User: A phenylalanine on a helix of the DUF721 domain-containing protein sits at the centre of this site, surrounded by side chains from a 76-residue, four-helix minibinder.

Target sequence: MAYENGVDWRPLAPEARGRFRTFPDAVRAAFKELYREQNPFFAQIVDRWGELFPQLRARPLRFEDGVLYLAVRNAPTAFGVRPKLAGVRRVLSALPGAPADIKVKLEICAC

Starting binder: SSPAARRMREVLREAMFNRDADVVFRIFVRDLGSPELGEKSKRIYEEAAAANPGDPDAMIKEFKRRFVALIRSHLQ

Here is the predicted structure of the unmutated complex.
Amino acid sequence: MAYENGVDWRPLAPEARGRFRTFPDAVRAAFKELYREQNPFFAQIVDRWGELFPQLRARPLRFEDGVLYLAVRNAPTAFGVRPKLAGVRRVLSALPGAPADIKVKLEICAC
Amino acid sequence: SSPAARRMREVLREAMFNRDADVVFRIFVRDLGSPELGEKSKRIYEEAAAANPGDPDAMIKEFKRRFVALIRSHLQ
Repeated sequence: MAYENGVDWRPLAPEARGRFRTFPDAVRAAFKELYREQNPFFAQIVDRWGELFPQLRARPLRFEDGVLYLAVRNAPTAFGVRPKLAGVRRVLSALPGAPADIKVKLEICAC
Repeated sequence: SSPAARRMREVLREAMFNRDADVVFRIFVRDLGSPELGEKSKRIYEEAAAANPGDPDAMIKEFKRRFVALIRSHLQ
């Protein structure tokens, strides 16, 4: 519902065609921007994922301590993706702002 | 870093990947917020909307600036 902790989060401004945002939308947008400022290399990866790896059955999950974690749906998918990781690492290492010694790991996640 | 900073990083990651703003907002309220923080955030939203009628990009820019400042002060 639109209420959380007794706060009505629905838009209070008159609706405009295509152009106001709900309060939760604004909160999410603010946190997303803050995340991007703190994690610019990973934000680039997420933004360009479909361009860089259009056929890869994996999604970027997080980038921590030089390691990109990729979510794959299940073990058969992980098996199919694993041989491609050297190529993924190579493409990522060529991107602007790439840190040294990028590693790529798979995590099985039904998300 | 502090437990609050850790929770903040988790909320930030969720905001990046979860397209359902209601879910992200509930996690924000559950993990970082309070009724007071919710009310202050809502006031910032209302003021930004009132200051930028018909200009959602300007409204969001003002909201983001003030909301981030509020969140940082709350976590200190």

How do they meet?

Reply: That residue is target Phe31, and its helix lies against the binder from about Phe23 to Tyr35. Every structure and binding outcome here is a computer prediction, not a measurement. Each variant is built on the running best and compared with it.

User: What does p.Ile60Met do to the starting design?

Reply: Binder Ile60, in helix 4, touches target Arg21 and Ala26. Predicted binding is essentially unchanged, so the starting design stays. Methionine keeps only the Ala26 contact, which suggests some tolerance here.

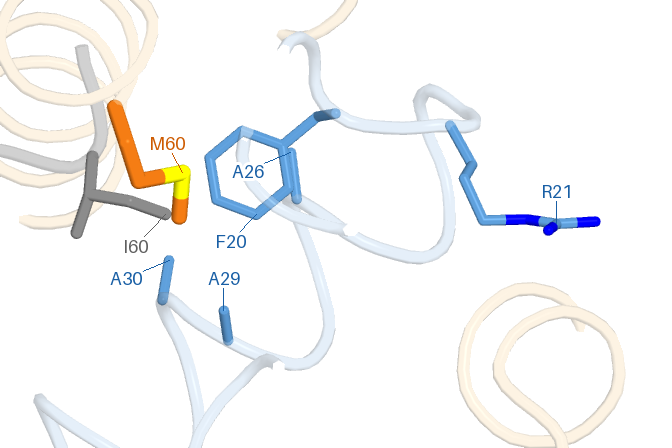
Position 60 in p.Ile60Met, with the old side chain gray, the new one orange and target residues, including Arg21 and Ala26, blue. Here and below, any dashes link polar atoms that lie close in one sampled model; the discussion ignores those that don't recur across predictions.

User: What about p.Phe25Tyr with p.Phe63Tyr?

Reply: Binder Phe25 in helix 2 and Phe63 in helix 4 both rest against target Phe23 and Val27. Predicted binding is reduced, and the variant has no reliable placement. Burying hydroxyls in this nonpolar patch may be costly, though neither replacement is tested alone.

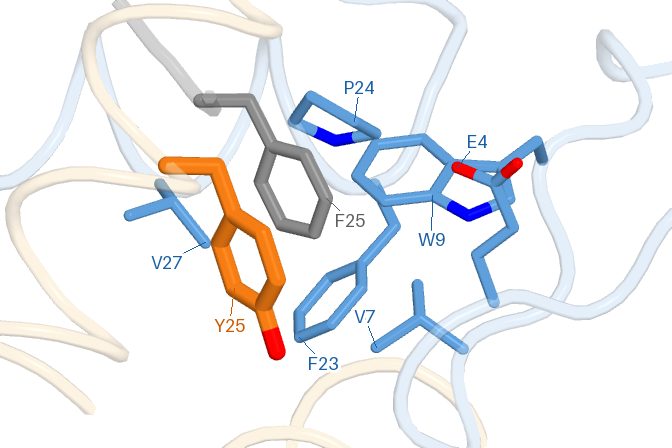
The p.Phe25Tyr replacement near target Phe23, Pro24 and Val27.

User: And p.Phe28Tyr with p.Phe63Lys?

Reply: Binder Phe28, in helix 2, covers target Val27 and Phe31, while binder Phe63 meets target Phe23, Ala26 and Val27. By the model, this variant is less likely to bind. Its contacts are uncertain; a buried charge, an added hydroxyl or both could be responsible.

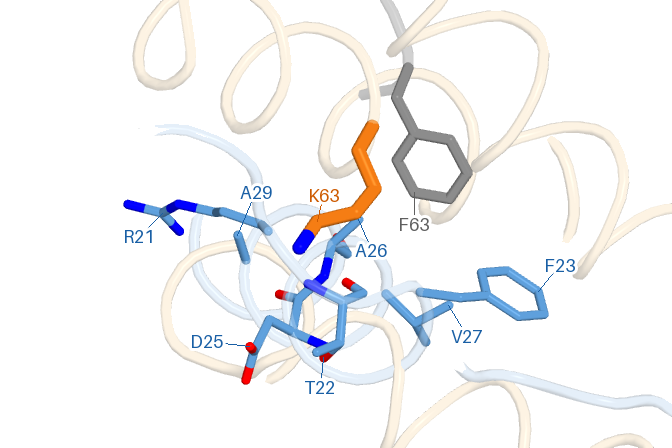
The p.Phe63Lys replacement beside target Phe23, Ala26 and Val27.

User: How does p.Arg19Asn fare?

Reply: Binder Arg19, in the loop after helix 1, only grazes target Arg28. Predicted binding is improved, making this the running best. Asparagine hydrogen-bonds to Arg28, and a neutral polar group probably suits that positive neighbour better than another positive charge does.

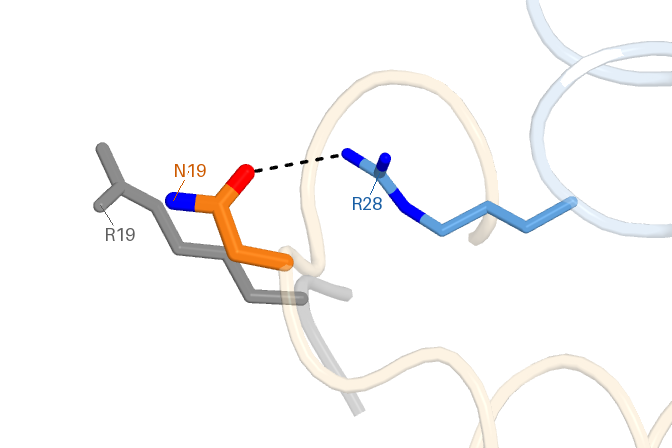
The p.Arg19Asn replacement next to target Arg28.

User: What happens with p.Leu12Met and p.Ala15Leu?

Reply: Both sit in helix 1. Binder Leu12 contacts target Phe31, Leu34 and Tyr35; binder Ala15 touches target Phe31 and Lys32, and its backbone hydrogen-bonds to Arg28. Predicted binding is greatly reduced, with no dependable arrangement of the pair. Crowding against the target helix is plausible, but the two effects cannot be separated.

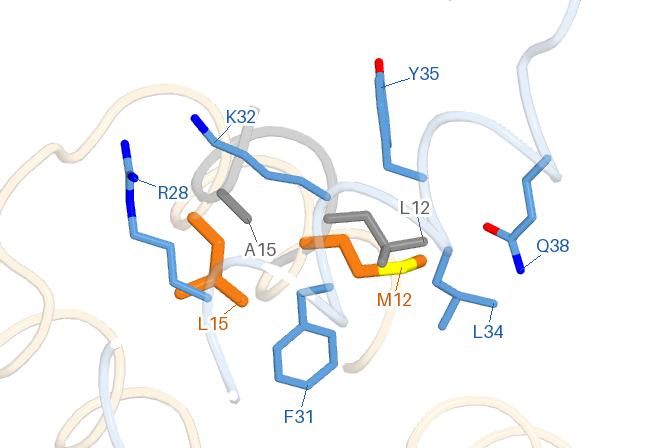
The p.Leu12Met and p.Ala15Leu replacements near target Phe31, Leu34 and Tyr35.

User: What about p.Met16Phe with p.Asp57Glu?

Reply: Binder Met16, in helix 1, lies among target Lys32, Tyr35, Arg36, Ala43 and Val46; binder Asp57, in helix 4, has no persistent contact. The variant is more likely to bind, by the model, and both replacements carry forward. Phenylalanine occupies the same pocket, with a backbone hydrogen bond to Lys32, although some contacts elsewhere disappear. Binder Glu57 stays off the target, so better pocket filling is the likelier, unproven, explanation.

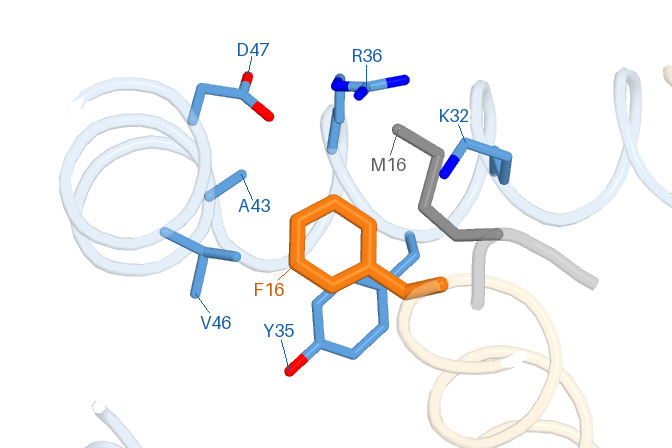
The p.Met16Phe replacement among target Tyr35, Arg36, Ala43 and Val46.

User: And p.Tyr45Phe with p.Phe67Ala?

Reply: In the running best, binder Tyr45 in helix 3 touches target Leu12 and Phe23, and binder Phe67 in helix 4 covers target Val27, Ala30 and Phe31. Predicted binding is sharply reduced, and no trustworthy complex emerges. Losing either the hydroxyl or the large nonpolar ring could matter.

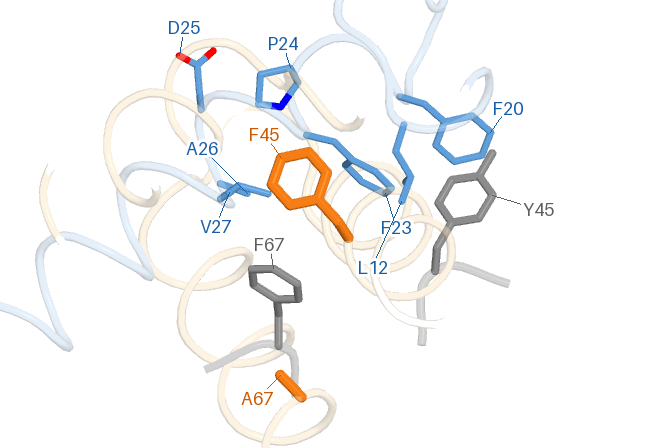
The p.Tyr45Phe and p.Phe67Ala replacements with target Leu12, Phe23 and Val27.

User: What do p.Leu12Glu and p.Ala15Gln do?

Reply: Both original residues lean on target Phe31, and the leucine also reaches Leu34 and Tyr35. The model finds this variant far less likely to bind and cannot place it reliably. Polar side chains probably suit this greasy surface poorly, and glutamine may also be too large.

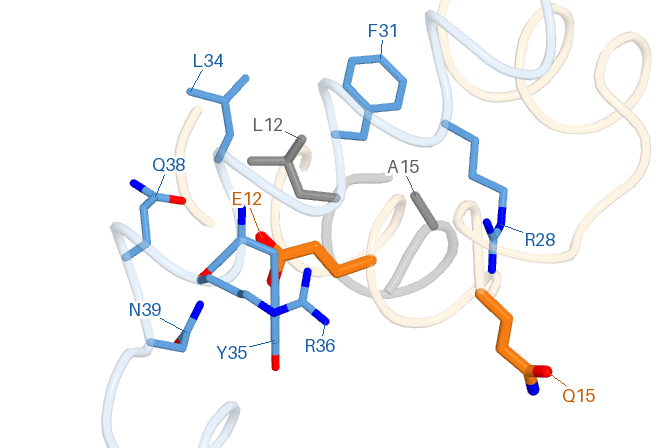
The p.Leu12Glu and p.Ala15Gln replacements around target Phe31, Leu34 and Tyr35.

User: How about p.Ser41Leu?

Reply: Binder Ser41, in helix 3, makes no consistent target contact in the running best. Predicted binding is reduced. Leucine reaches target Trp9, so the contacts do not explain the loss; an added contact need not be a benefit.

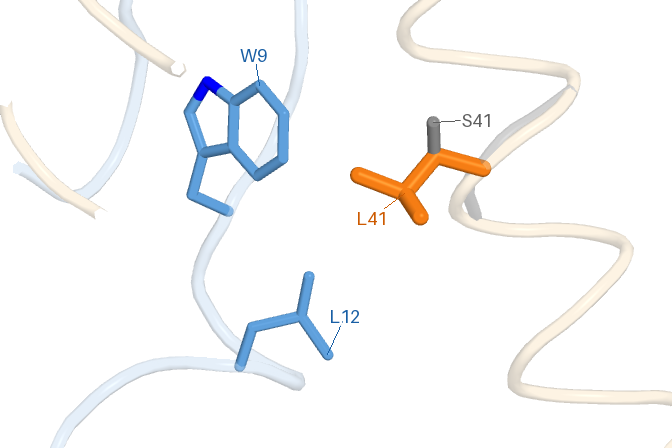
The p.Ser41Leu replacement near target Trp9 and Leu12.

User: What about p.Met8Phe with p.Pro53Leu?

Reply: Neither binder Met8 in helix 1 nor Pro53 in the loop before helix 4 steadily touches the target at this stage. Predicted binding is improved, and the pair joins the running best. The new ring meets target Leu34, while the leucine makes no lasting contact. Binder Tyr45 also gains a hydrogen bond to the target Phe23 backbone, and binder Ile60 touches target Arg21. Wider nonpolar coverage may help, though neither replacement can take sole credit.

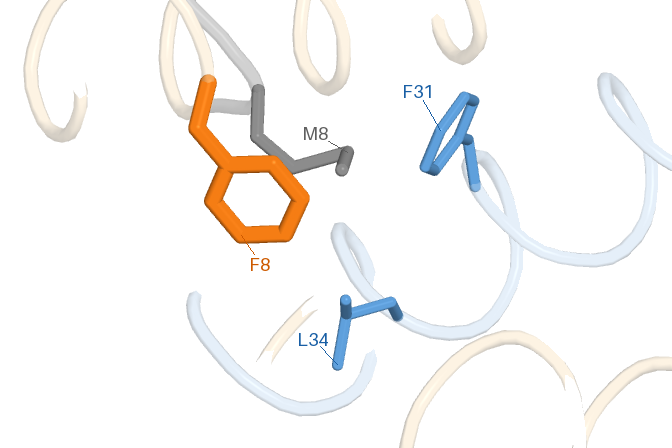
The p.Met8Phe replacement beside target Phe31 and Leu34.

User: And p.Ala21Met?

Reply: Binder Ala21, in helix 2, nestles against target Pro24, Asp25 and Arg28. Predicted binding is greatly reduced. Methionine retains only Arg28, which loses its contacts with binder Ala15 and Val24. The longer side chain probably wedges the surfaces apart.

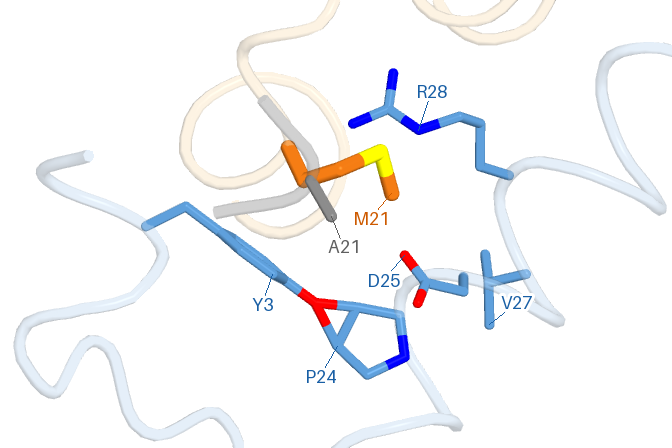
The p.Ala21Met replacement near target Pro24, Asp25 and Arg28.

User: What does p.Tyr45Phe do alone?

Reply: Binder Tyr45 now hydrogen-bonds to the backbone of target Arg21 and Phe23 and lies against Thr22, Phe23 and Ala26. By the model, the variant is far less likely to bind, and its position is unresolved. Only the hydroxyl is removed, which suggests that those hydrogen bonds anchor the interface.

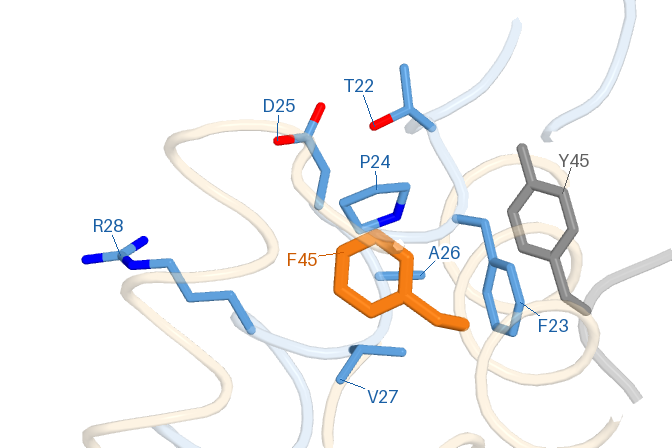
The p.Tyr45Phe replacement beside target Thr22, Phe23 and Ala26.

User: How does p.Glu46Leu fare?

Reply: Binder Glu46, in helix 3, merely brushes target Leu12. Predicted binding is strongly reduced, with no convincing placement of the binder. So faint a contact does not explain so large an effect.

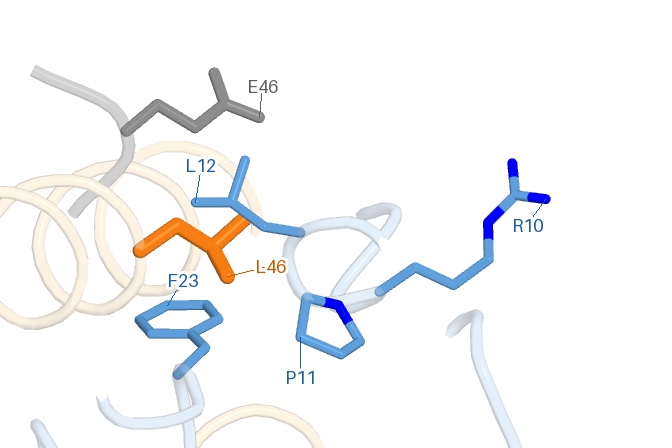
The p.Glu46Leu replacement near target Arg10, Pro11 and Leu12.

User: What about p.Gly38Ala with p.Pro56Leu?

Reply: Binder Gly38 in helix 3 skims target Val7 and Trp9, and binder Pro56 in helix 4 skims target Arg19 and Arg21. Together the replacements reduce predicted binding. Alanine still grazes Val7 and leucine meets target Phe20, but binder Tyr45 loses its bond to target Phe23, and binder Ile60 leaves target Arg21. The pair may displace this stretch of the target.

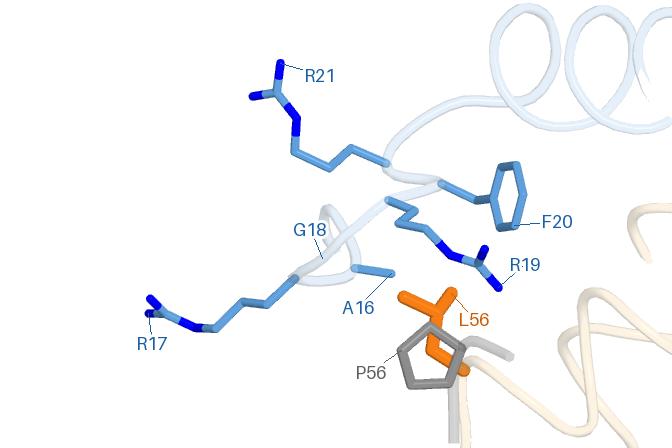
The p.Pro56Leu replacement by target Arg19, Phe20 and Arg21.

User: And p.Ala21Ser with p.Tyr45Arg?

Reply: Binder Ala21 touches target Pro24, Asp25 and Arg28, while binder Tyr45 holds the backbone of target Arg21 and Phe23. Predicted binding is greatly reduced. Serine keeps its neighbours and adds a hydrogen bond to Asp25, whereas arginine bonds to the target Pro11 backbone instead. Loss of the tyrosine's bonds is a likely cause, given p.Tyr45Phe, but serine may contribute.

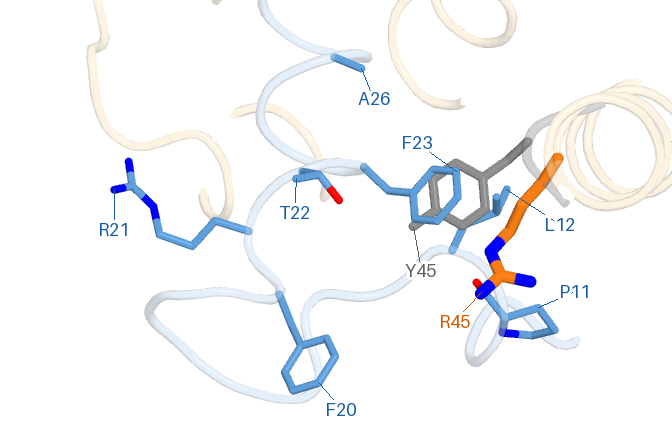
The p.Tyr45Arg replacement among target Pro11, Leu12, Arg21 and Phe23.

User: What happens with p.Phe16Ser?

Reply: Binder Phe16 fills the pocket lined by target Lys32, Tyr35, Arg36, Ala43 and Val46. The model makes this variant much less likely to bind. Serine reaches only Tyr35, and nearby contacts rearrange, suggesting that the pocket needs nonpolar bulk.

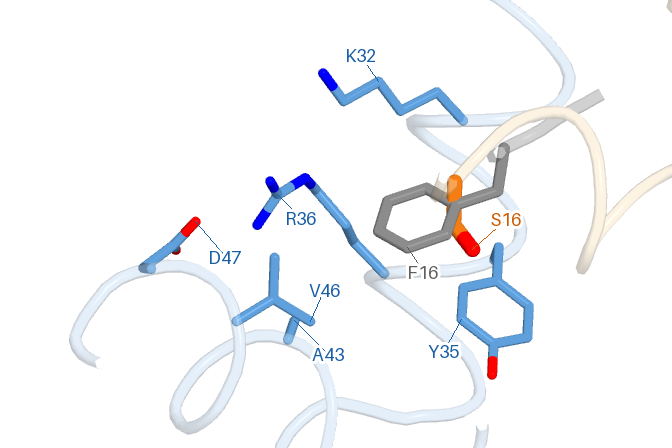
The p.Phe16Ser replacement with target Tyr35, Ala43 and Val46.

User: How about p.Asp22Asn with p.Glu46Asp?

Reply: Binder Asp22, in helix 2, lightly touches target Pro24, as binder Glu46 does target Leu12. Predicted binding is reduced. Asparagine keeps its faint contact and aspartate has no stable one, which offers little explanation.

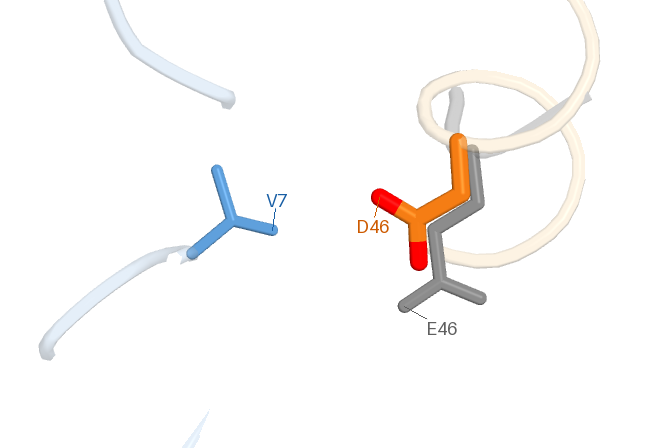
The p.Glu46Asp replacement with target Val7.

User: What do p.Ala15Leu and p.Phe16Tyr do?

Reply: Binder Ala15 sits against target Phe31 with its backbone bonded to Arg28, and binder Phe16 reaches past target Tyr35 to Ala43 and Val46. Predicted binding is sharply reduced, leaving no reliable contacts to inspect. Every variant enlarging position 15 fares badly, which suggests tight space, but each carries another replacement, here a hydroxyl that the pocket may not accept.

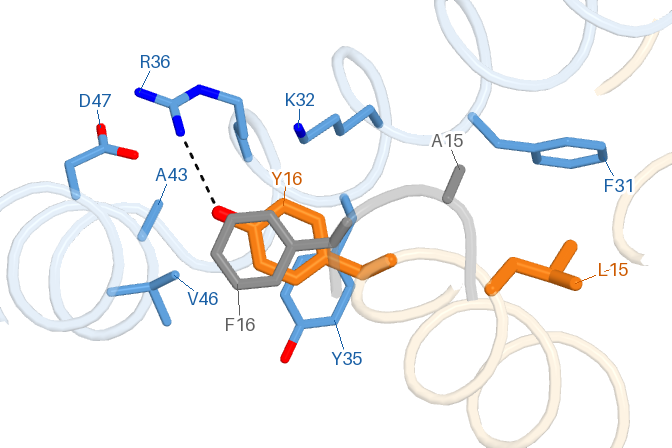
The p.Ala15Leu and p.Phe16Tyr replacements near target Phe31, Tyr35 and Val46.

User: And p.Phe63Leu with p.Phe67Ile?

Reply: These helix 4 rings together cover target Phe23, Ala26, Val27, Ala30 and Phe31. The variant is far less likely to bind, by the model. Both smaller side chains shift their contacts toward the start of the target helix, and position 67 loses Phe31. Shape and size appear to matter beyond hydrophobicity alone.

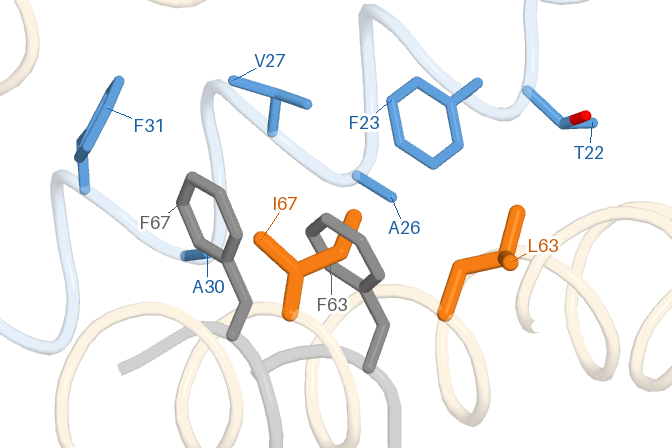
The p.Phe63Leu and p.Phe67Ile replacements along target Phe23, Val27 and Phe31.

User: Which design is best overall?

Reply: It combines p.Met8Phe, p.Met16Phe, p.Arg19Asn, p.Pro53Leu and p.Asp57Glu. Its predicted binding is greatly improved over the start, and its interface is modelled with confidence.

Final binder: SSPAARRFREVLREAFFNNDADVVFRIFVRDLGSPELGEKSKRIYEEAAAANLGDPEAMIKEFKRRFVALIRSHLQ

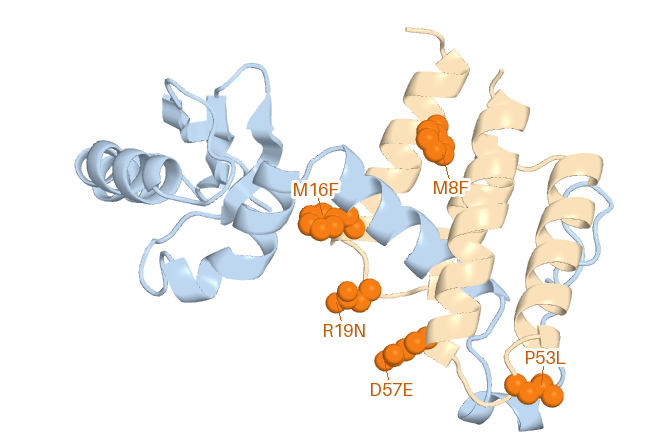
The whole final complex, with the target pale blue, the binder pale orange and side chains that differ from the start as orange spheres.

User: What does this target want from a binder?

Reply: The predictions favor a nonpolar cradle for target Phe23, Val27, Phe31 and Leu34, built from binder Phe8, Leu12, Phe25, Phe28, Phe63 and Phe67, though that evidence comes from paired replacements. Single replacements support a bulky nonpolar residue at binder position 16, asparagine at 19 to bond with target Arg28, a small residue at 21, and tyrosine at 45 to hold the target backbone.

They also favor keeping binder Ser41 and Glu46, for reasons the contacts leave unclear, and probably a small residue at 15. They weigh against polar groups or smaller side chains in the cradle, bulk where the helices approach closely, and new peripheral contacts that come at the expense of the tyrosine's hydrogen bonds.